# A nanobody against a Streptomyces Gfo/Idh/MocA-like oxidoreductase domain

The starting design was a 125-residue nanobody whose CDR3 lay along a β-strand of its target, a Gfo/Idh/MocA-like oxidoreductase N-terminal domain-containing protein from Streptomyces. All structures and binding effects described here were predicted, and none is an experimental finding.

Target sequence: MTGNPNAPLRVALVGYGLAGSVFHAPLIAATEGLTLDTVVTSNEERRAQARAEFPGVRFAASPDELWPRADELDLIVIASPTRPTSDSRRPPSRPVCR

Starting nanobody: QVQLVESGGGSVQAGGSLRLSCAASGTTSSILSMGWFRQAPGKEREGVAALSTIGGITYYADSVKGRFTVSLDNAKNTVYLQMNSLKPEDTALYYCAAFNAIILRLVVTPPDAYWGQGTQVTVSA

Predicted complex (target, then binder):
């Protein structure tokens, strides 16, 4: 059962914002050989959305909660933008008062 | 995009050692895991060793545990594979891979992985 090399790989998705819910989660679910096991978000609206779209999906409030379950997972995907999300306020090379 | 350049392959007698290097260049800030995979003729590609770039967690295939060591030089974006006590069954084309995801098991290759062209390791009896 566990450890079967042909079994679907169990994916934890960190983040269920726009990138996670619109791109990453649907891509994981559509990919043969992958299954979305866990969504990492503390946001209750996002959890409700993910639960409705992927019945049976598990949750974690933060990435730190994944490590005790690492033997139940195969892959962690980070759905944050490559640009930092906090970088909507990134150090400006231009006047910020615009 | 990421380019991966492997080096350090070659021929060695059984019991010998080799050290593989894989230098990553390009948009490397998105890389969360790097690792080594190998493919012998007529066999499927298999994971050898990998690590996450966050937290330094390492994974090894059972067949290489205790003999191989993966390490990362973050400053140089270079992953290494130190291969000791080499056996003829370690003969393979060794590929470096980089992932925008943290892999937790060596059987995992995310669809958007970056791959090097491979470096040959040949271990003679």
């Amino acid at each position: 059962m566990t450890g079967n090399p042909n079994a679907p790989l169990r994916v934890a998705l960190v983040g269920y914002g726009l990138a996670g819910s619109v791109f990453h989660a649907p891509l994981i679910a559509a990919t043969e050989g992958l299954t979305l096991d866990t969504v990492v978000t503390s946001n209750e609206e996002r959890r409700a959305q993910a639960r409705a779209e992927f019945p049976g999906v598990r949750f974690a409030a933060s990435p730190d909660e994944l490590w005790p379950r690492a033997d139940e997972l195969d892959l962690i995907v980070i759905a944050s933008p490559t640009r930092p999300t906090s970088d909507s306020r990134r150090p400006p090379s231009r006047p910020v008062c615009r | 995009q990421v380019q991966l350049v492997e080096s350090g392959g070659g021929s060695v007698q059984a019991g010998g050692s080799l050290r593989l290097s894989c230098a990553a260049s390009g948009t490397t800030s998105s890389i969360l895991s790097m690792g080594w995979f190998r493919q012998a003729p007529g066999k499927e590609r298999e994971g050898v060793a990998a690590l996450s770039t966050i937290g330094g967690i390492t994974y090894y295939a059972d067949s290489v545990k205790g003999r191989f060591t993966v390490s990362l030089d973050n400053a140089k974006n270079t992953v290494y594979l130190q291969m000791n006590s080499l056996k003829p069954e370690d003969t393979a084309l060794y590929y470096c891979a980089a992932f925008n995801a943290i892999i937790l098991r060596l059987v995992v290759t995310p669809p958007d992985a970056y791959w090097g062209q491979g470096t040959q390791v040949t271990v003679s009896a």

Numbering runs sequentially along each chain and follows no antibody scheme. In CDR3, Ile102 and Leu104 made main-chain hydrogen bonds to target Ile76 and Asp74, respectively. Binder Ala101, Ile103, Val108 and Pro110 gathered around target Leu75, while binder Arg105 formed a salt bridge with Asp74 close to the like charge of target Arg10. Leu32 in CDR1 rested on target Ile78, and Ile57 in CDR2 on target Trp67.

Each step made one replacement in the nanobody and was compared with the baseline, the best design up to that point.

## CDR1 and CDR3 along the target strand

The run began with p.Leu32Val, shortening the CDR1 side chain that lay against target Ile78. With this replacement, the complex was predicted to form less readily. The variant could not be placed confidently on the target, possibly because valine lacked the reach to cover Ile78.

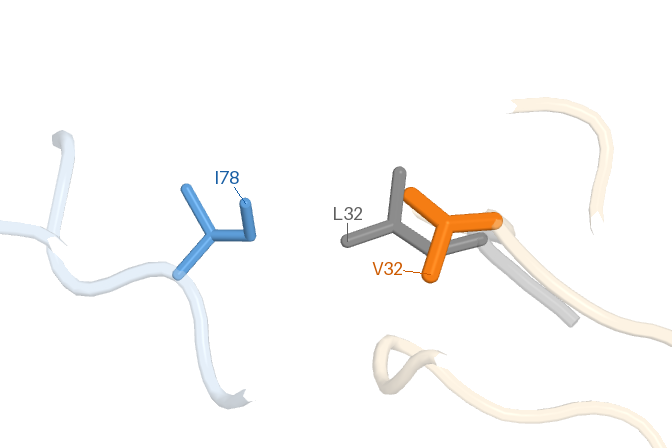
The p.Leu32Val replacement beside target Ile78, with the old side chain in gray, the new one in orange and target residues in blue. Each close-up shows one of several predicted models, with close polar atoms joined by dashes; the text follows the consensus of the predictions, so the two can differ.

Next, p.Leu104Pro altered the CDR3 residue that contacted target Leu73, Asp74 and Ile76. Predicted affinity was lower than the baseline's, and no reliable pose emerged. Proline has no amide hydrogen and restricts the backbone, so it may have disturbed the main-chain pairing with Asp74 as well as leucine's packing.

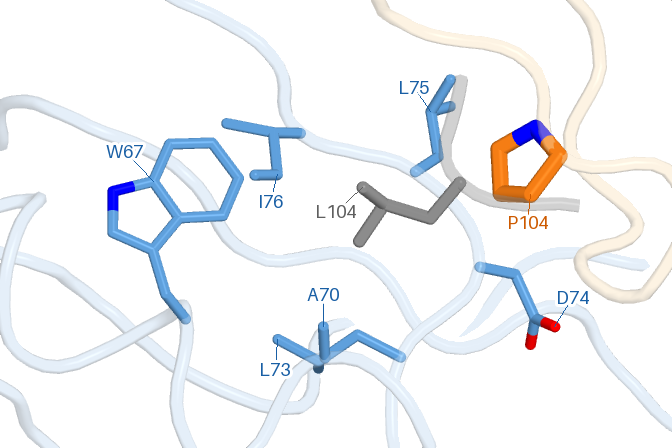
The p.Leu104Pro replacement among target Trp67, Ala70 and Leu73 to Ile76.

At the same site, p.Leu104Ile kept the size of the side chain touching target Leu73, Asp74 and Ile76 but moved its branch toward the backbone. With isoleucine included, the binder was expected to underperform the baseline. Its placement was uncertain, and the result suggested that shape mattered here beyond hydrophobicity.

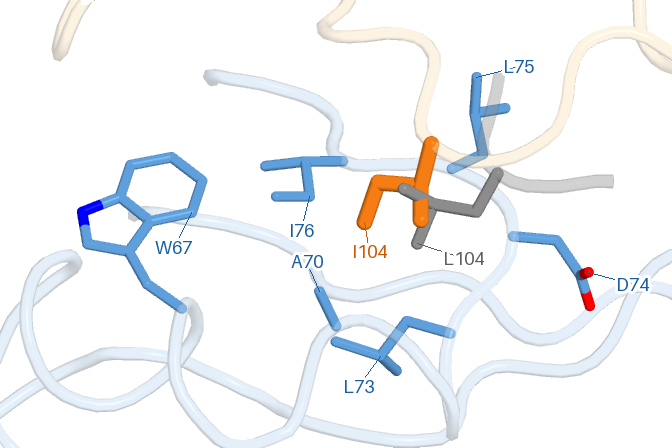
The p.Leu104Ile replacement with target Trp67, Ala70 and Leu73 to Ile76.

The p.Leu104Met step offered those same target residues an unbranched, flexible side chain. The modelled complex formed less readily, again without a dependable pose. Methionine perhaps paid more to become ordered while filling the space less well than leucine.

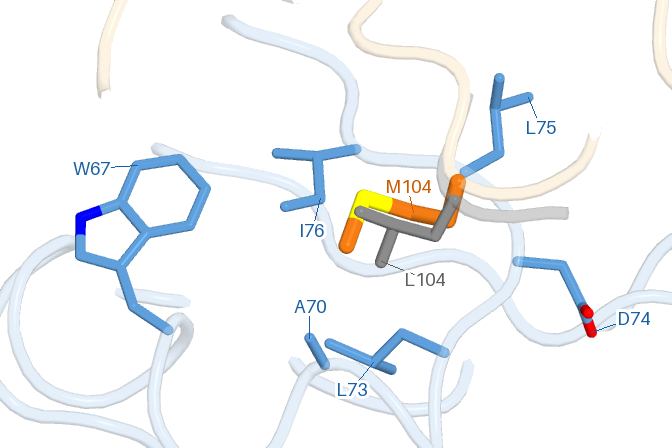
The p.Leu104Met replacement alongside target Trp67, Ala70 and Leu73 to Ile76.

Binder Ile102, which met target Ile76 through both side chain and backbone, then underwent p.Ile102Phe. Computed affinity fell below the baseline's, and the binding geometry was unresolved. Losing isoleucine's β-branch, which favors an extended backbone, may have loosened the pairing with the strand.

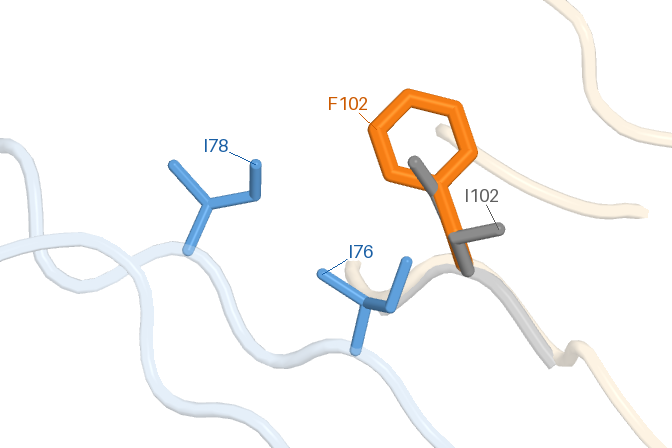
The p.Ile102Phe replacement near target Ile76 and Ile78.

## CDR2 at the helical tryptophan

In CDR2, p.Ile57Pro changed the residue leaning on Trp67, which sits in a target helix. Carrying proline, the binder was predicted to outbind the baseline, and this variant became the new baseline. The Trp67 contact persisted, so the contact pattern alone did not explain the gain. Proline rings often sit well against aromatic faces, and this one may also have stiffened the loop.

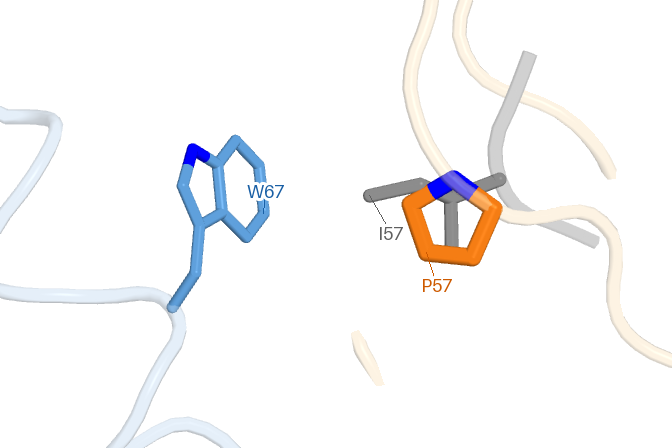
The p.Ile57Pro replacement beside target Trp67.

## CDR3 around target Asp74 to Val77

In this baseline, binder Ile103 only grazed target Asp74 and Leu75, and p.Ile103Glu gave it a negative charge. The complex was predicted to form much less readily, with no trustworthy pose. A carboxylate would plausibly be repelled by Asp74 and poorly accommodated beside Leu75, however light the original contact.

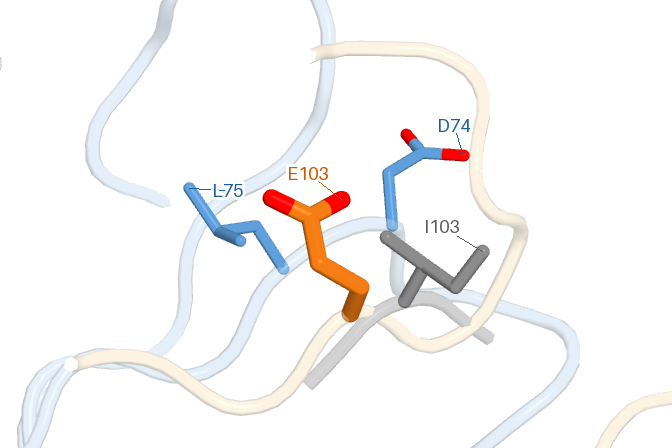
The p.Ile103Glu replacement next to target Asp74 and Leu75.

The neighboring p.Leu104Glu put the same charge where leucine contacted target Leu73, Asp74 and Ile76. Modelled affinity was far lower than the baseline's, and the variant found no convincing placement. Besides losing leucine's fit, it probably had to desolvate a charge in nonpolar surroundings near an aspartate.

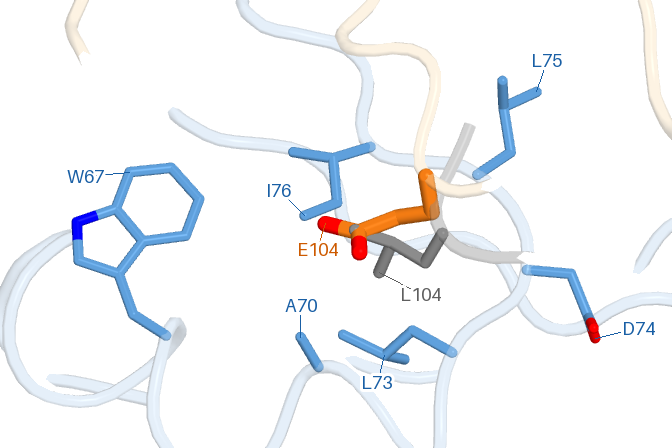
The p.Leu104Glu replacement among target Trp67, Ala70 and Leu73 to Ile76.

Farther along CDR3, p.Pro110Ser removed a ring that rested on target Leu75. With serine present, the binder was expected to fall short of the baseline. Ser110 kept no consistent target contact, and the pose shifted, bringing binder Arg105 against Asp74. That gain apparently did not offset the loss of proline's nonpolar surface and rigidity.

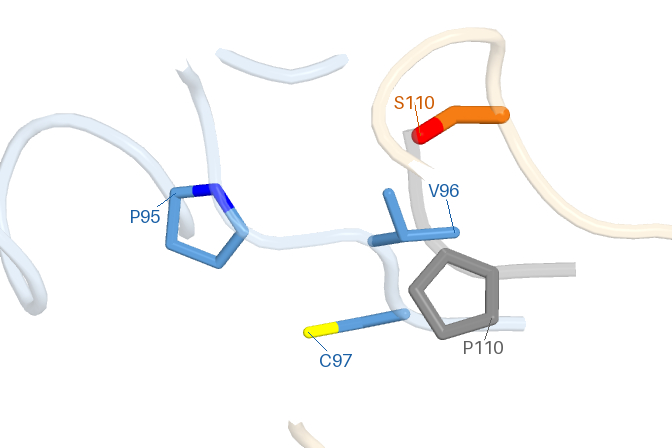
The p.Pro110Ser replacement, shown with target Pro95, Val96 and Cys97.

Binder Ala101 lightly brushed target Leu75, Ile76 and Val77 before p.Ala101Pro. The replacement made the predicted complex form far less readily and left its geometry in doubt. Proline's constrained backbone may have been incompatible with the extended stretch leading into Ile102.

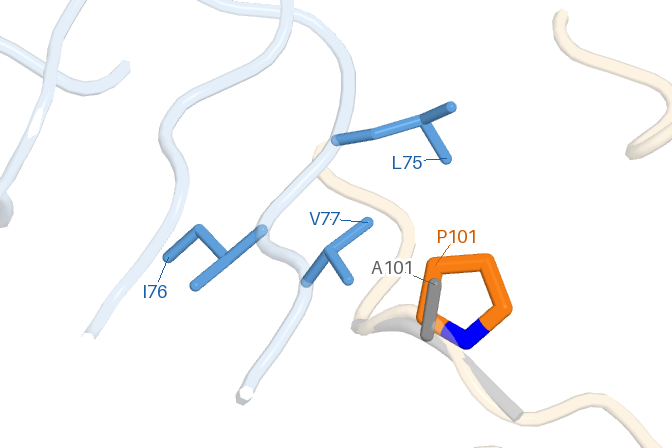
The p.Ala101Pro replacement facing target Leu75, Ile76 and Val77.

The p.Val108Thr step exchanged a methyl for a hydroxyl on the residue touching target Leu9. Predicted affinity was similar to that of the baseline, which was retained. In a shifted pose, Thr108 kept Leu9 and also reached Asp74, against which binder Arg105 now settled too. Threonine's valine-like shape probably sufficed at this partly polar spot.

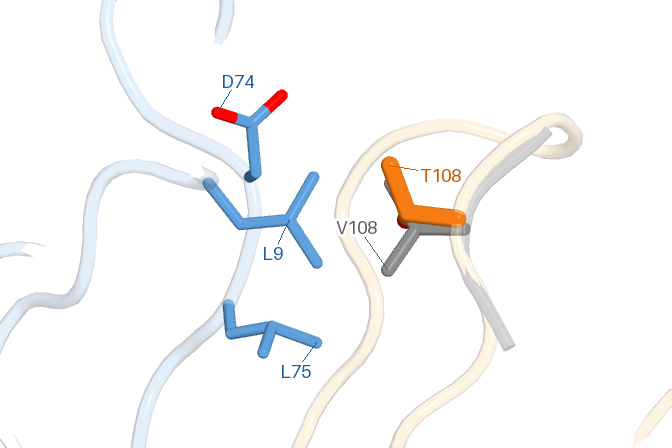
The p.Val108Thr replacement with target Leu9, Asp74 and Leu75.

Then p.Ile102Leu substituted an isomer for the residue that lay against target Ile76 and hydrogen-bonded to its backbone. With leucine there, the binder was predicted to trail the baseline by a wide margin, and no credible pose was obtained. Leucine and phenylalanine both lack a β-branch, which pointed to isoleucine's shape as the feature that mattered.

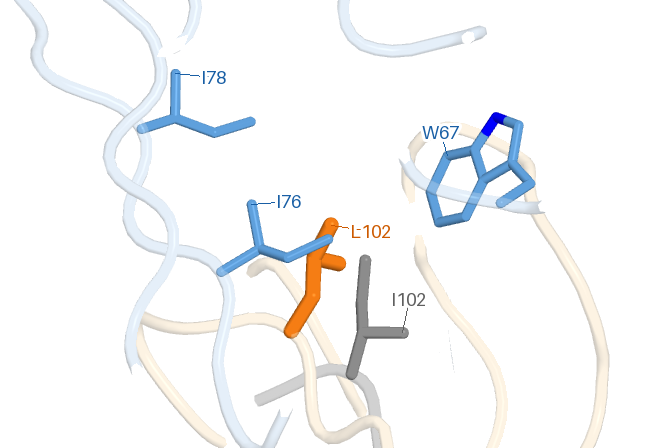
The p.Ile102Leu replacement near target Trp67, Ile76 and Ile78.

The p.Ala101Val step enlarged the small side chain that skimmed target Leu75, Ile76 and Val77. The modelled complex formed far more readily, and the variant became the baseline, carrying Pro57 with it. Val101 itself touched Ile76 and Val77 only lightly, but the pose shifted and binder Leu104 gained contact with Leu75. Valine favors strand geometry whereas proline disrupts it, so better backbone alignment could account for both results at this position.

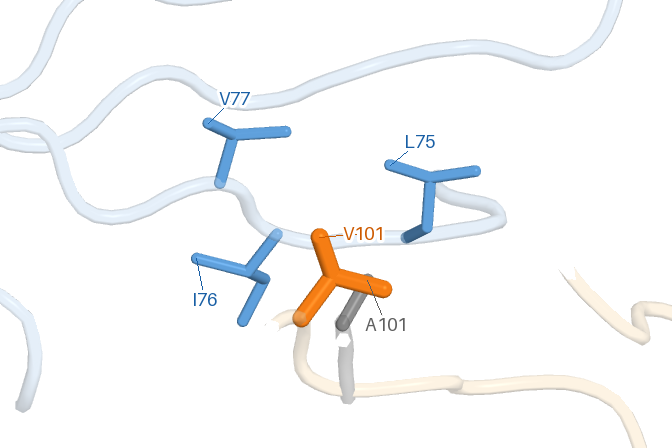
The p.Ala101Val replacement facing target Leu75, Ile76 and Val77.

## CDR2 and CDR1 from the helix to the Arg83 loop

Binder Ser52 in CDR2 made only glancing contact with target Trp67, and p.Ser52Trp placed a large aromatic there. Computed affinity was lower than the baseline's. Trp52 did engage Trp67, and in the altered pose binder Val108 reached Asp74 and Leu75 while Pro110 met Leu75. However, binder Pro57 lost Trp67, suggesting that the indole had displaced a more useful contact.

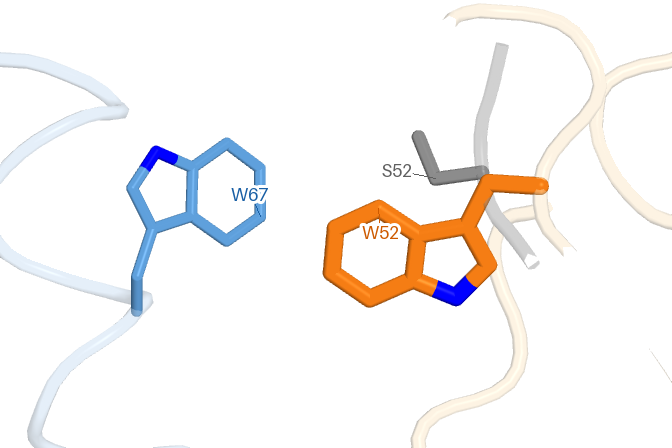
The p.Ser52Trp replacement beside target Trp67.

In CDR1, p.Leu32Phe enlarged the side chain resting on target Ile78. With phenylalanine included, the binder was expected to outperform the baseline, and the replacement was kept alongside Pro57 and Val101. Phe32 spanned Ile78 and the loop residue Arg83, and the pose moved so that binder Ile54 met target Pro63 and Pro84. Taken with the valine result, this suggested that the site rewarded reach, perhaps aided by a cation–π interaction with the arginine.

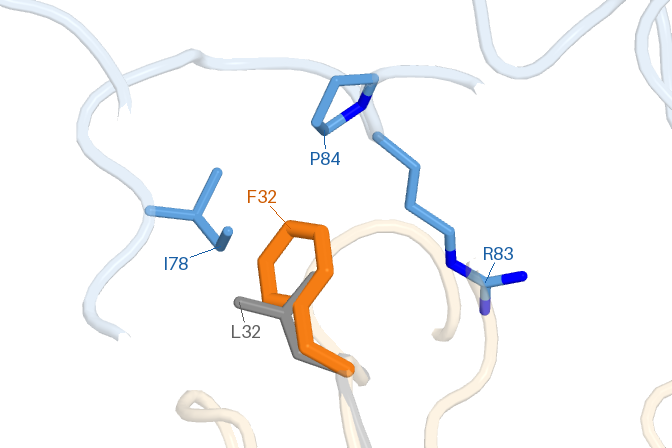
The p.Leu32Phe replacement with target Ile78, Arg83 and Pro84.

## CDR3 between the helix and the strand

Binder Leu104 now contacted target Leu73, Asp74, Leu75 and Ile76, and p.Leu104Ile was tried in this new setting. The complex was predicted to form far less readily. Ile104 preserved the main-chain bond to Asp74 and touched Leu73 and Ile76, but exchanged Leu75 for the helical Ala70. The moved branch seemed to turn its packing partly away from the strand.

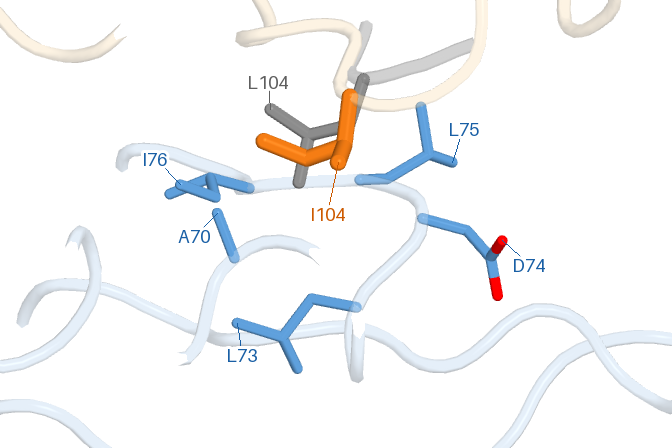
The p.Leu104Ile replacement among target Ala70 and Leu73 to Ile76.

With p.Leu104Phe, a ring took the place of the leucine lying along target Leu73 to Ile76. Predicted affinity was far below the baseline's. Phe104 retained the backbone bond and reached Trp67 and Ala70, but gave up Leu75, while binder Ile54 lost target Pro63. The extra bulk probably disturbed the wider fit, consistent with a site closely matched to leucine.

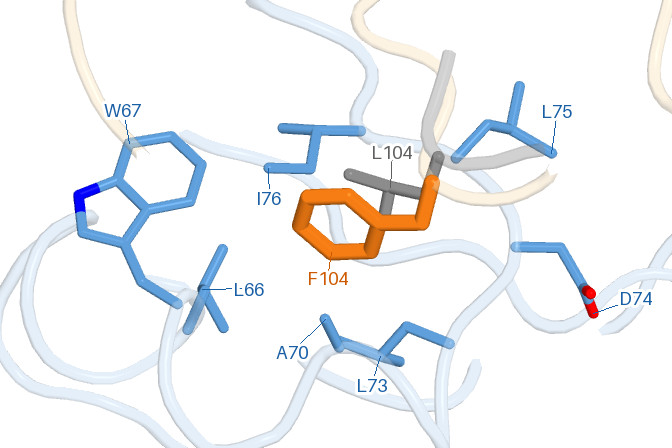
The p.Leu104Phe replacement with target Leu66, Trp67, Ala70 and Leu73 to Ile76.

## The CDR1 rim

The p.Thr28Ile step made a CDR1 residue that just brushed target Arg83 more hydrophobic. With isoleucine present, the binder was predicted to track the baseline closely, and the replacement was not kept. Ile28 had no persistent target contact, and binder Ile54 lost Pro84 as the pose shifted. Position 28 appeared too peripheral to contribute much.

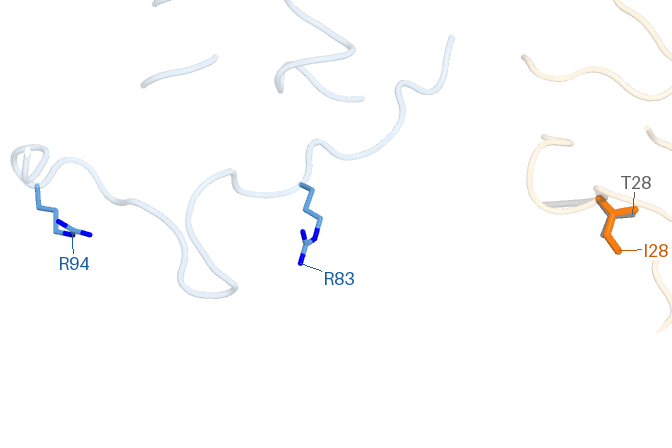
The p.Thr28Ile replacement, shown with target Arg83 and Arg94.

## What the target favored

The best design combined p.Leu32Phe, p.Ile57Pro and p.Ala101Val. It had a confidently modelled interface and was predicted to bind far better than the starting nanobody.

Final nanobody: QVQLVESGGGSVQAGGSLRLSCAASGTTSSIFSMGWFRQAPGKEREGVAALSTIGGPTYYADSVKGRFTVSLDNAKNTVYLQMNSLKPEDTALYYCAAFNVIILRLVVTPPDAYWGQGTQVTVSA

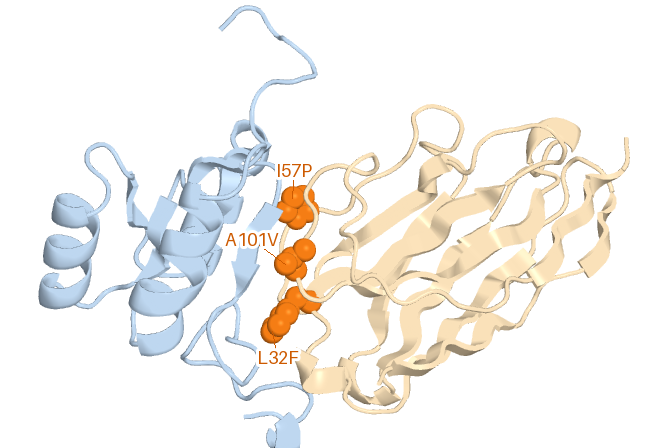
The whole final complex, with the target in pale blue, the binder in pale orange and side chains that differ from the start as orange spheres.

The predictions favored an extended, nonpolar CDR3 paired with the target backbone at Asp74 and Ile76. Its core was β-branched Val101, which in the final model lay against Val77, followed by Ile102 on Ile76 and Leu104 along Leu73 to Ile76. Every alternative tried at 102 and 104 lowered predicted binding. Binder Arg105 kept its salt bridge to Asp74 and hydrogen-bonded to the backbone of target Asp71, though it was never varied.

Around that core, the models preferred an aromatic at binder position 32 to span Ile78 and Arg83, proline at 57 against Trp67, and the native proline at 110. Binder Thr53 and Ile54, also untested, extended the interface to target Arg83 and to Pro63, Trp67 and Pro84, respectively. Positions 28 and 108 each tolerated a similarly shaped residue of different polarity.

The predictions argued against glutamate at 103 or 104, proline at 101 or 104, a shorter side chain at 32 and a bulky one at 52. Even an isomer was costly at 102 or 104, so this target appeared to favor precise side-chain shape over hydrophobic bulk alone.